A binder for the FCD domain-containing protein had to solve a problem of mixed chemistry. The site was largely helical, with acidic and basic side chains lying among small hydrophobic patches, so that covering a greasy surface also meant accommodating the charges beside it.

The target sequence was: MNAQAMLGVIHAQELLMVSLIRAMPPDDRRKVADEFQQQVELAEAPHLSSGHDREVADAFRAHIRKLSILLASLS

The starting antibody Fv, numbered sequentially along each chain, was: VH: QVQLVQSGGGLVKPGGSLRLSCAASGFTSDFYWYSWIRQAPGKGLEWVSDIDGDGSRTEYADFVKGRLTISRDNVKNSMYLHMNSLRVEDTAVYYCARWLTRDFVWGQGTLVTVSA VL: EIVMTQSPGTLSLSPGETATLSCRASQMDIYSLMAWYQQRRGQAPRLLIYGPSNRATDTPDRFRGSGSGTDFILTISRLEPEDFAVYYCQYISDTLQTFGQGTKLEIK

This is the structural model for those sequences.
Amino acid sequence: MNAQAMLGVIHAQELLMVSLIRAMPPDDRRKVADEFQQQVELAEAPHLSSGHDREVADAFRAHIRKLSILLASLS
Amino acid sequence: QVQLVQSGGGLVKPGGSLRLSCAASGFTSDFYWYSWIRQAPGKGLEWVSDIDGDGSRTEYADFVKGRLTISRDNVKNSMYLHMNSLRVEDTAVYYCARWLTRDFVWGQGTLVTVSA
Amino acid sequence: EIVMTQSPGTLSLSPGETATLSCRASQMDIYSLMAWYQQRRGQAPRLLIYGPSNRATDTPDRFRGSGSGTDFILTISRLEPEDFAVYYCQYISDTLQTFGQGTKLEIK
């Protein structure tokens, strides 16, 4: 799977995630946001053995920030 | 329970330099992001800069123009605002803040006065 | 460029009345967030509401946020003396933040 096809997969998954969260009652949305924060606080950047690990880790942190904003905005 | 404790303000002449500090207590994560926000006397709130928790990504408001630089020291769990070529209009209370998802924390503010 | 526009600039009311404060963002998407802050004279700003309607810790339930898209409302019911303050709305994204110019809620 090339990088452009992977972006399509990610976008489709984001659409599903937004749909699921918007279908929830407000209290459940807040619980999801709280659980996400807890999991993020325990997370490490993905461990890979190549020089590309830095790029993967940077992308992971950047996307966590975008998802944090998304969850706060939808909750 | 997290607190952000600020220090390093004061009086400085135009053209001078100053370093503001913001120390976080408690749990830390590379995924928190940190902000500096300022407020000139009698004026509104103005965003200055953001940095991510490991210090690798920074964002700046357009007015900064390289005069103010944000940094982190992850060992000390501290954030800094390095202020250079200061102008009278940089006089403000400077606040630091930390954010992740629904967790928003603000420091108490530090006054910087730039005066001849 | 993101602009947060607050109205009115000043709102004069009496205790016990209801205040309605408006904030409009020039644009919003699912990766941007708005928030409301209260700042009493001589104090640091205090987060009241994040997202369109979530009250922050210790925010009284008389403070209610609403809105969608780019138009947001802060409603303060049964005004207390301590509620007469300046209110700011804030835009947050992963690349920038910006604040509205503030609405001063003053005692009539």

All structures and outcomes were computed rather than measured, each effect resting on an assessment of the predicted interface. Every mutant was built on the best design so far, the incumbent, and compared with it.

The interaction between the target and the first mutant, VH aspartate 50 to asparagine with VL isoleucine 92 to leucine, was predicted to be unaffected. The neutral amide gave up a salt bridge to the target's Arg65, while the leucine settled more closely against its Ile69. Either the bridge was dispensable or the changes offset each other. The incumbent stayed.

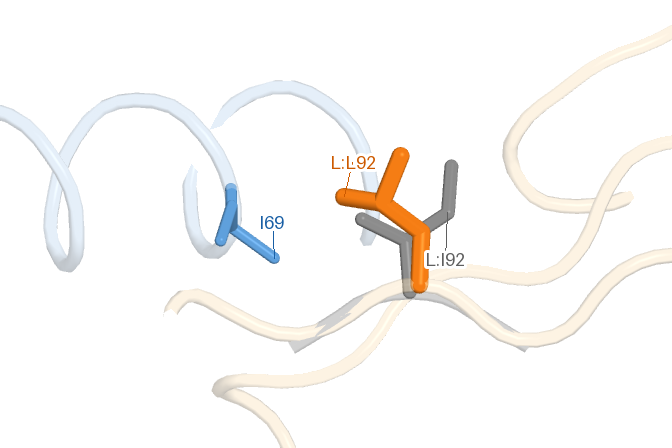
VL isoleucine 92 to leucine is shown beside target Ile69, with the old side chain gray, the new one orange and target residues blue. Dashes in these pictures mark polar contacts in a single prediction; the description keeps to bonds found in a majority of the models.

Owing to VH tryptophan 33 to alanine and VH leucine 100 to threonine, the modelled complex weakened. The indole had rested on target Arg65 and Ile69, and the leucine on Gln37 and Val40. Losing so much nonpolar surface was a plausible cause, but the mutant could not be placed reliably enough to read its contacts. It was discarded.

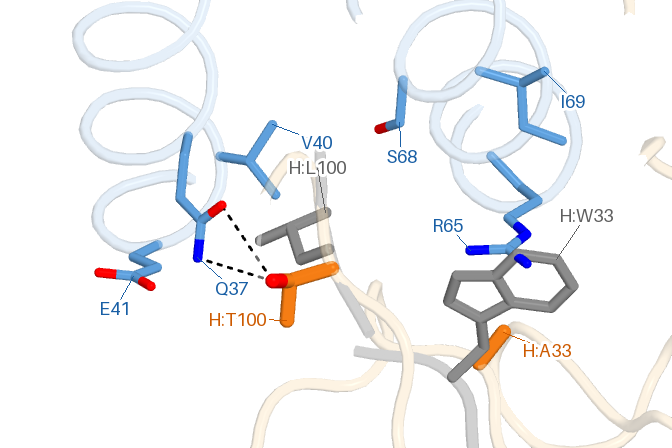
VH tryptophan 33 to alanine and leucine 100 to threonine are shown with target Gln37, Val40, Arg65 and Ile69.

With VH leucine 100 to isoleucine and VL glycine 51 to histidine included, the binder was expected to track the incumbent closely. Isoleucine covered the same target residues as its isomer. Histidine added a hydrogen bond to the target backbone at Ser73, but VH contacts with target Ser68 and Ala33 lapsed. Neither mutation was kept.

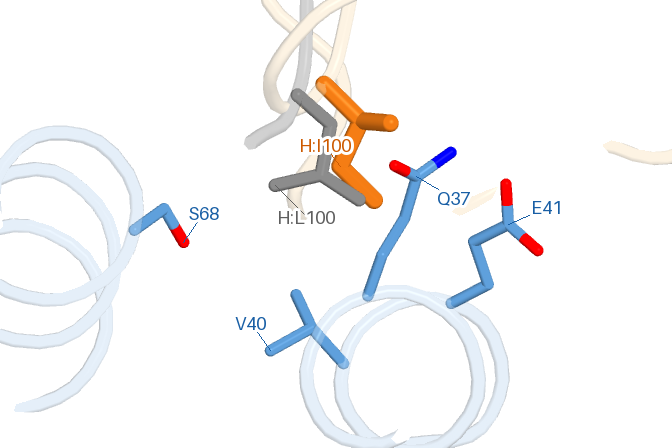
VH leucine 100 to isoleucine is shown with target Gln37, Val40, Glu41 and Ser68.

In terms of predicted binding, VH tyrosine 32 to isoleucine with VL tyrosine 31 to serine was a step backward. The VH tyrosine had hydrogen-bonded to target Glu41; the VL tyrosine had bonded to Glu14 and lain across Lys66 and Leu70. Neither replacement preserved these interactions, so either loss could have mattered. The pair was dropped.

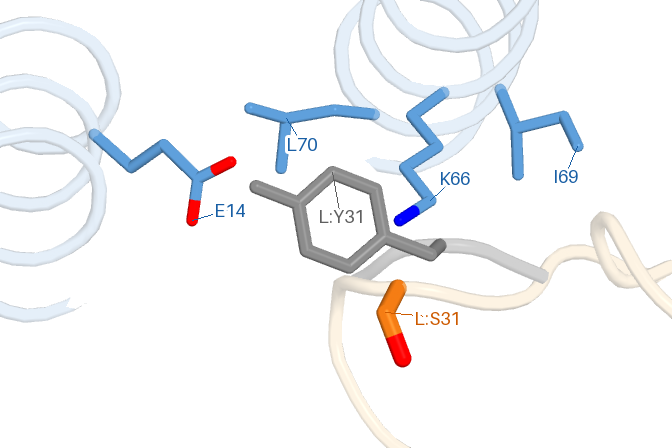
VL tyrosine 31 to serine is shown with target Glu14, Lys66, Ile69 and Leu70.

When VH tryptophan 33 to tyrosine and VH aspartate 52 to tryptophan were applied, contact with the target was predicted to weaken. The smaller ring at 33 still met target Arg65 but no longer reached Ile69. The new indole at 52 lay against Ala62 and Arg65 at the cost of a salt bridge to Arg61. VH Asp30 took up that arginine, evidently without making good the losses, and the incumbent stood.

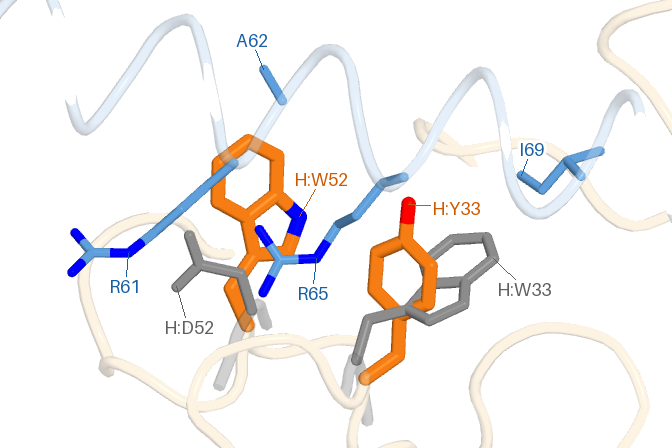
VH tryptophan 33 to tyrosine and aspartate 52 to tryptophan are shown with target Arg61, Ala62, Arg65 and Ile69.

The modelled complex suggested that VH tyrosine 32 to glycine with VL serine 93 to leucine did not change binding. The hydrogen bond to target Glu41 vanished, although VH Ser29 and Leu100 moved against that residue, and VL position 93 remained peripheral. This tolerance hinted that the earlier double tyrosine mutant had suffered more from its VL mutation. Nothing was carried forward.

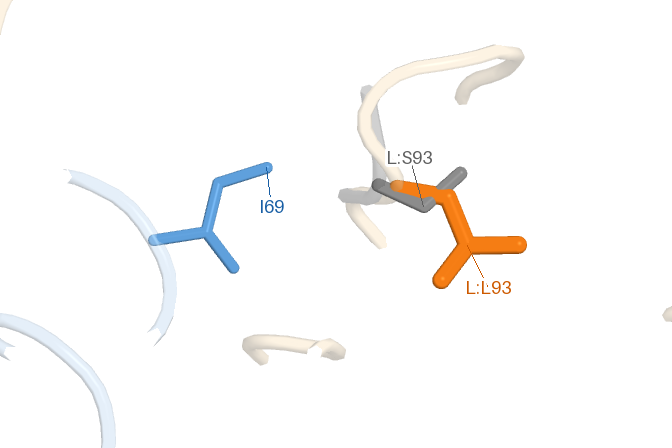
VL serine 93 to leucine is shown beside target Ile69.

For the mutant combining VH aspartate 50 to glutamate and VL serine 93 to arginine, the computed interaction was essentially unaltered. The longer acid preserved the salt bridge to target Arg65. The new arginine bonded to the same residue through its backbone, which required no particular side chain. The incumbent remained.

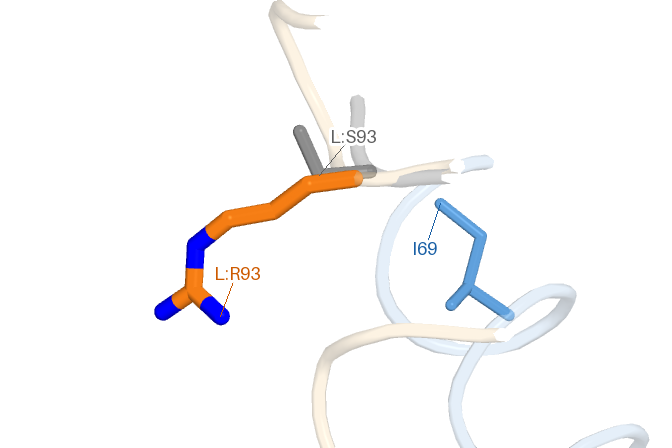
VL serine 93 to arginine is shown beside target Ile69.

With VL tyrosine 31 to tryptophan and VL leucine 33 to tyrosine, the predicted complex strengthened. Tryptophan surrendered the hydrogen bond to target Glu14 but spread over Glu14, Lys66 and Leu70. Tyrosine retained the leucine's contacts with Ala72 and Ser73 and extended to Ile69, while VL Ser32 gained a backbone hydrogen bond to Ser73. Broader rings apparently suited this partly nonpolar stretch of helix, and the pair became the incumbent.

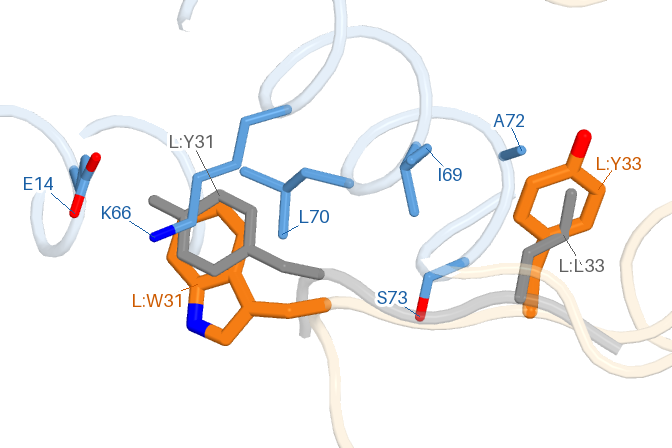
VL tyrosine 31 to tryptophan and leucine 33 to tyrosine are shown with target Glu14, Lys66, Ile69, Leu70, Ala72 and Ser73.

Carrying VH arginine 102 to threonine and VL tyrosine 33 to leucine, the binder was expected to underperform the incumbent. Threonine relieved a close approach to the like-charged target Arg30, but reduced a salt bridge with Asp34 to a hydrogen bond. The restored leucine fell short of Ile69, and the VL Ser32 bond disappeared. Both mutations were set aside.

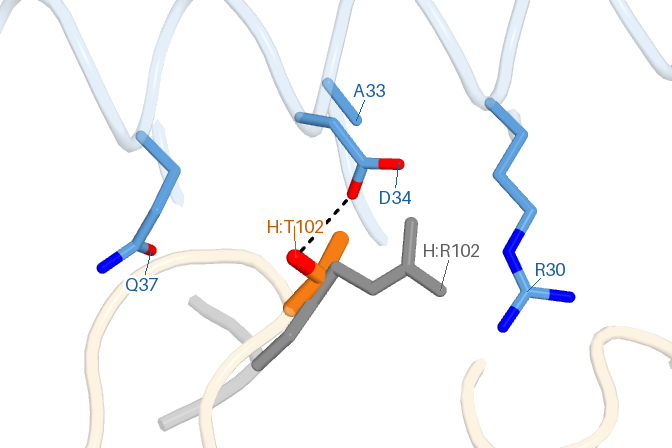
VH arginine 102 to threonine is shown with target Arg30, Ala33, Asp34 and Gln37.

VH arginine 57 to leucine with VL aspartate 29 to serine was an improvement in predicted binding. The arginine had only grazed target Ala62, whereas leucine nestled against Asp58 and Ala62 and brought no positive charge to an arginine-rich helix. VL position 29 scarcely met the target in either form, making the leucine the likelier contributor. Both entered the incumbent.

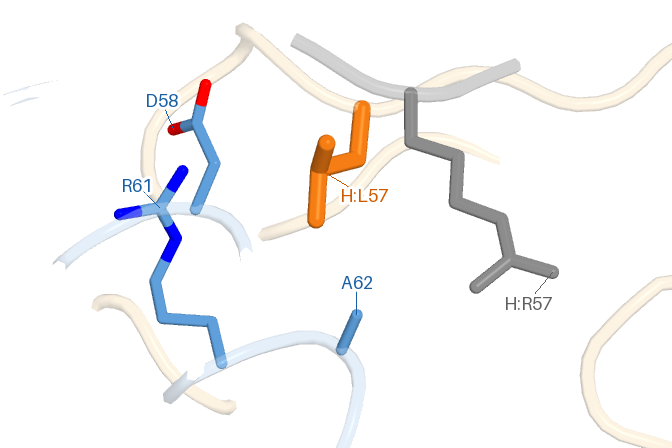
VH arginine 57 to leucine is shown with target Asp58, Arg61 and Ala62.

Once VH phenylalanine 31 to valine and VH arginine 102 to asparagine were introduced, the association was predicted to weaken. Phenylalanine had filled a largely hydrophobic patch formed by target Val40, Ala43, Phe60, Arg61 and Ile64; valine reached only Val40. Asparagine, like threonine before it, offered Asp34 a hydrogen bond in place of an ion pair. Both losses may have contributed, and the mutant was rejected.

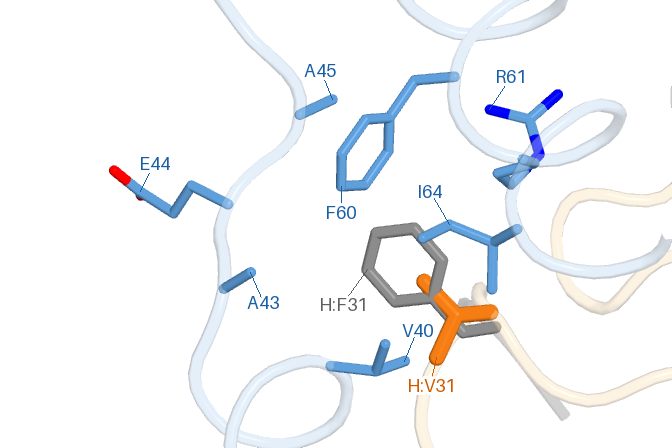
VH phenylalanine 31 to valine is shown with target Val40, Ala43, Phe60, Arg61 and Ile64.

The model indicated that VH aspartate 50 to lysine with VL serine 93 to glutamate loosened binding greatly. Lysine found no stable partner, the glutamate merely brushed target Ile69, and VH Leu57 lost its hold on Asp58 and Ala62. Since mutants with asparagine or glutamate at 50 had been tolerated, repulsion from target Arg65 seemed likelier than simple loss of the bridge, though the VL mutation could not be excluded. The incumbent was retained.

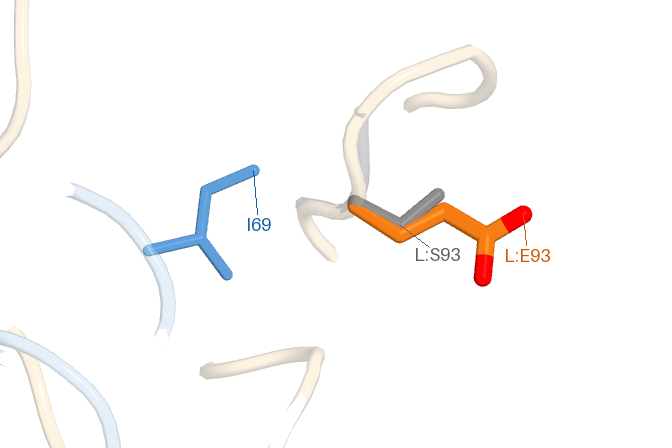
VL serine 93 to glutamate is shown beside target Ile69.

The predicted interaction of the target with the mutant bearing VH tryptophan 99 to leucine and VH threonine 101 to tyrosine benefited. Leucine abandoned the indole's contacts with target Arg65 and Ile69. Tyrosine, however, spanned Ala33, Asp34, Gln37 and Ala72 and hydrogen-bonded to Asp34, where threonine had engaged only Gln37 and Ser68. A ring with a polar tip plausibly fitted this mixed surface well enough to outweigh the loss. This mutant became the incumbent.

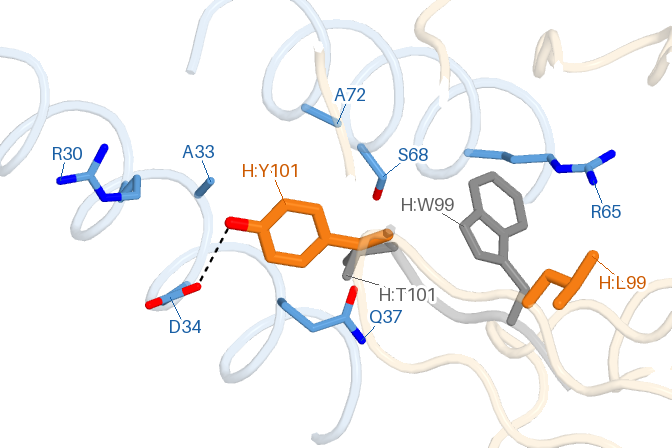
VH tryptophan 99 to leucine and threonine 101 to tyrosine are shown with target Ala33, Asp34, Gln37, Arg65, Ser68 and Ala72.

As a result of VH serine 29 to tyrosine and VH leucine 57 to histidine, the computed complex weakened sharply. The tyrosine only skimmed the target loop from Glu44 to Pro46, and histidine failed to reproduce the leucine's fit against Asp58, Arg61 and Ala62. VH Phe31 also slipped from Ala43 and Phe60, suggesting a disturbance of that hydrophobic anchor. Neither mutation was adopted.

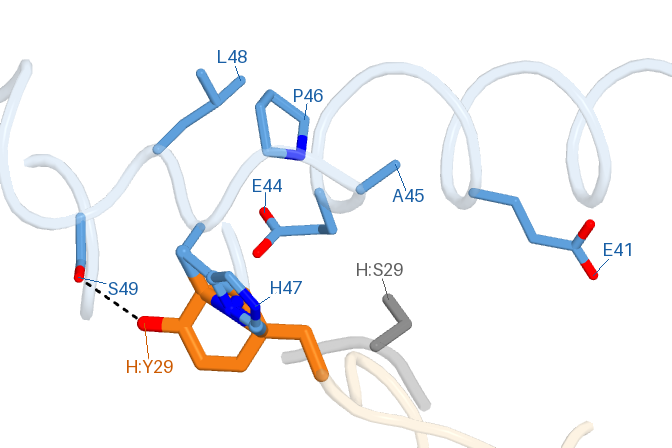
VH serine 29 to tyrosine is shown with target Glu41, Glu44, Ala45 and Pro46.

With the reversions VH leucine 57 to arginine and VL tyrosine 33 to leucine, the binder was expected to fall far behind the incumbent. Arginine made only glancing contact with target Asp58 and Ala62, and leucine kept Ala72 but lost Ile69 and Ser73. The result supported the earlier substitutions at these positions without separating their shares, and the incumbent held.

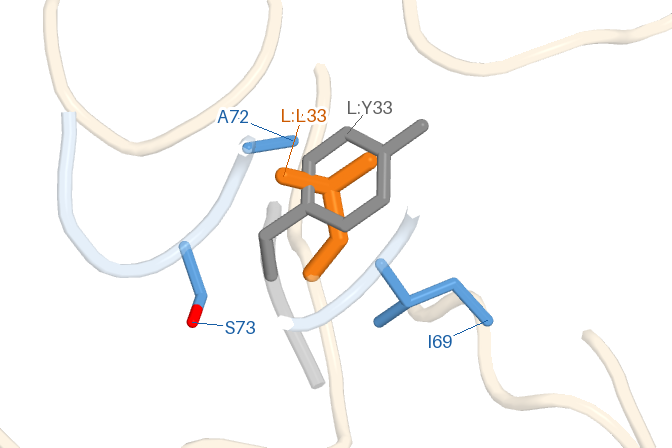
VL tyrosine 33 to leucine is shown with target Ile69, Ala72 and Ser73.

The best design overall thus carried Leu57, Leu99 and Tyr101 in VH and Ser29, Trp31 and Tyr33 in VL. Its interface was modelled with confidence, and it was predicted to bind far better than the starting antibody.

Its sequences were: VH: QVQLVQSGGGLVKPGGSLRLSCAASGFTSDFYWYSWIRQAPGKGLEWVSDIDGDGSLTEYADFVKGRLTISRDNVKNSMYLHMNSLRVEDTAVYYCARLLYRDFVWGQGTLVTVSA VL: EIVMTQSPGTLSLSPGETATLSCRASQMSIWSYMAWYQQRRGQAPRLLIYGPSNRATDTPDRFRGSGSGTDFILTISRLEPEDFAVYYCQYISDTLQTFGQGTKLEIK

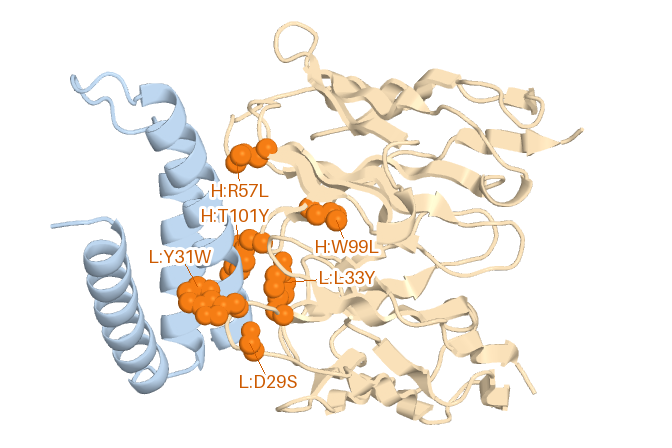
The whole final complex is shown with the target pale blue, the binder pale orange and side chains that differ from the start as orange spheres.

Although paired mutations left individual credit uncertain, the predictions favored broad side chains laid along this target's helices: phenylalanine at VH 31 in the patch around Phe60, tyrosine at VH 101 beside Asp34, tryptophan at VH 33 against Arg65, and large aromatics at VL 31 and 33 over the stretch from Lys66 to Ser73. Aliphatic residues suited VH 57 and 100. Around these, the favored charges were complementary, with VH Asp52 facing target Arg61, VH Arg102 facing Asp34, and an acidic or neutral residue at VH 50 near Arg65. The predictions argued against shrinking the aromatic anchors, adding bulk at VH 29, or placing lysine at VH 50 and arginine or histidine at VH 57, beside a helix already rich in positive charge.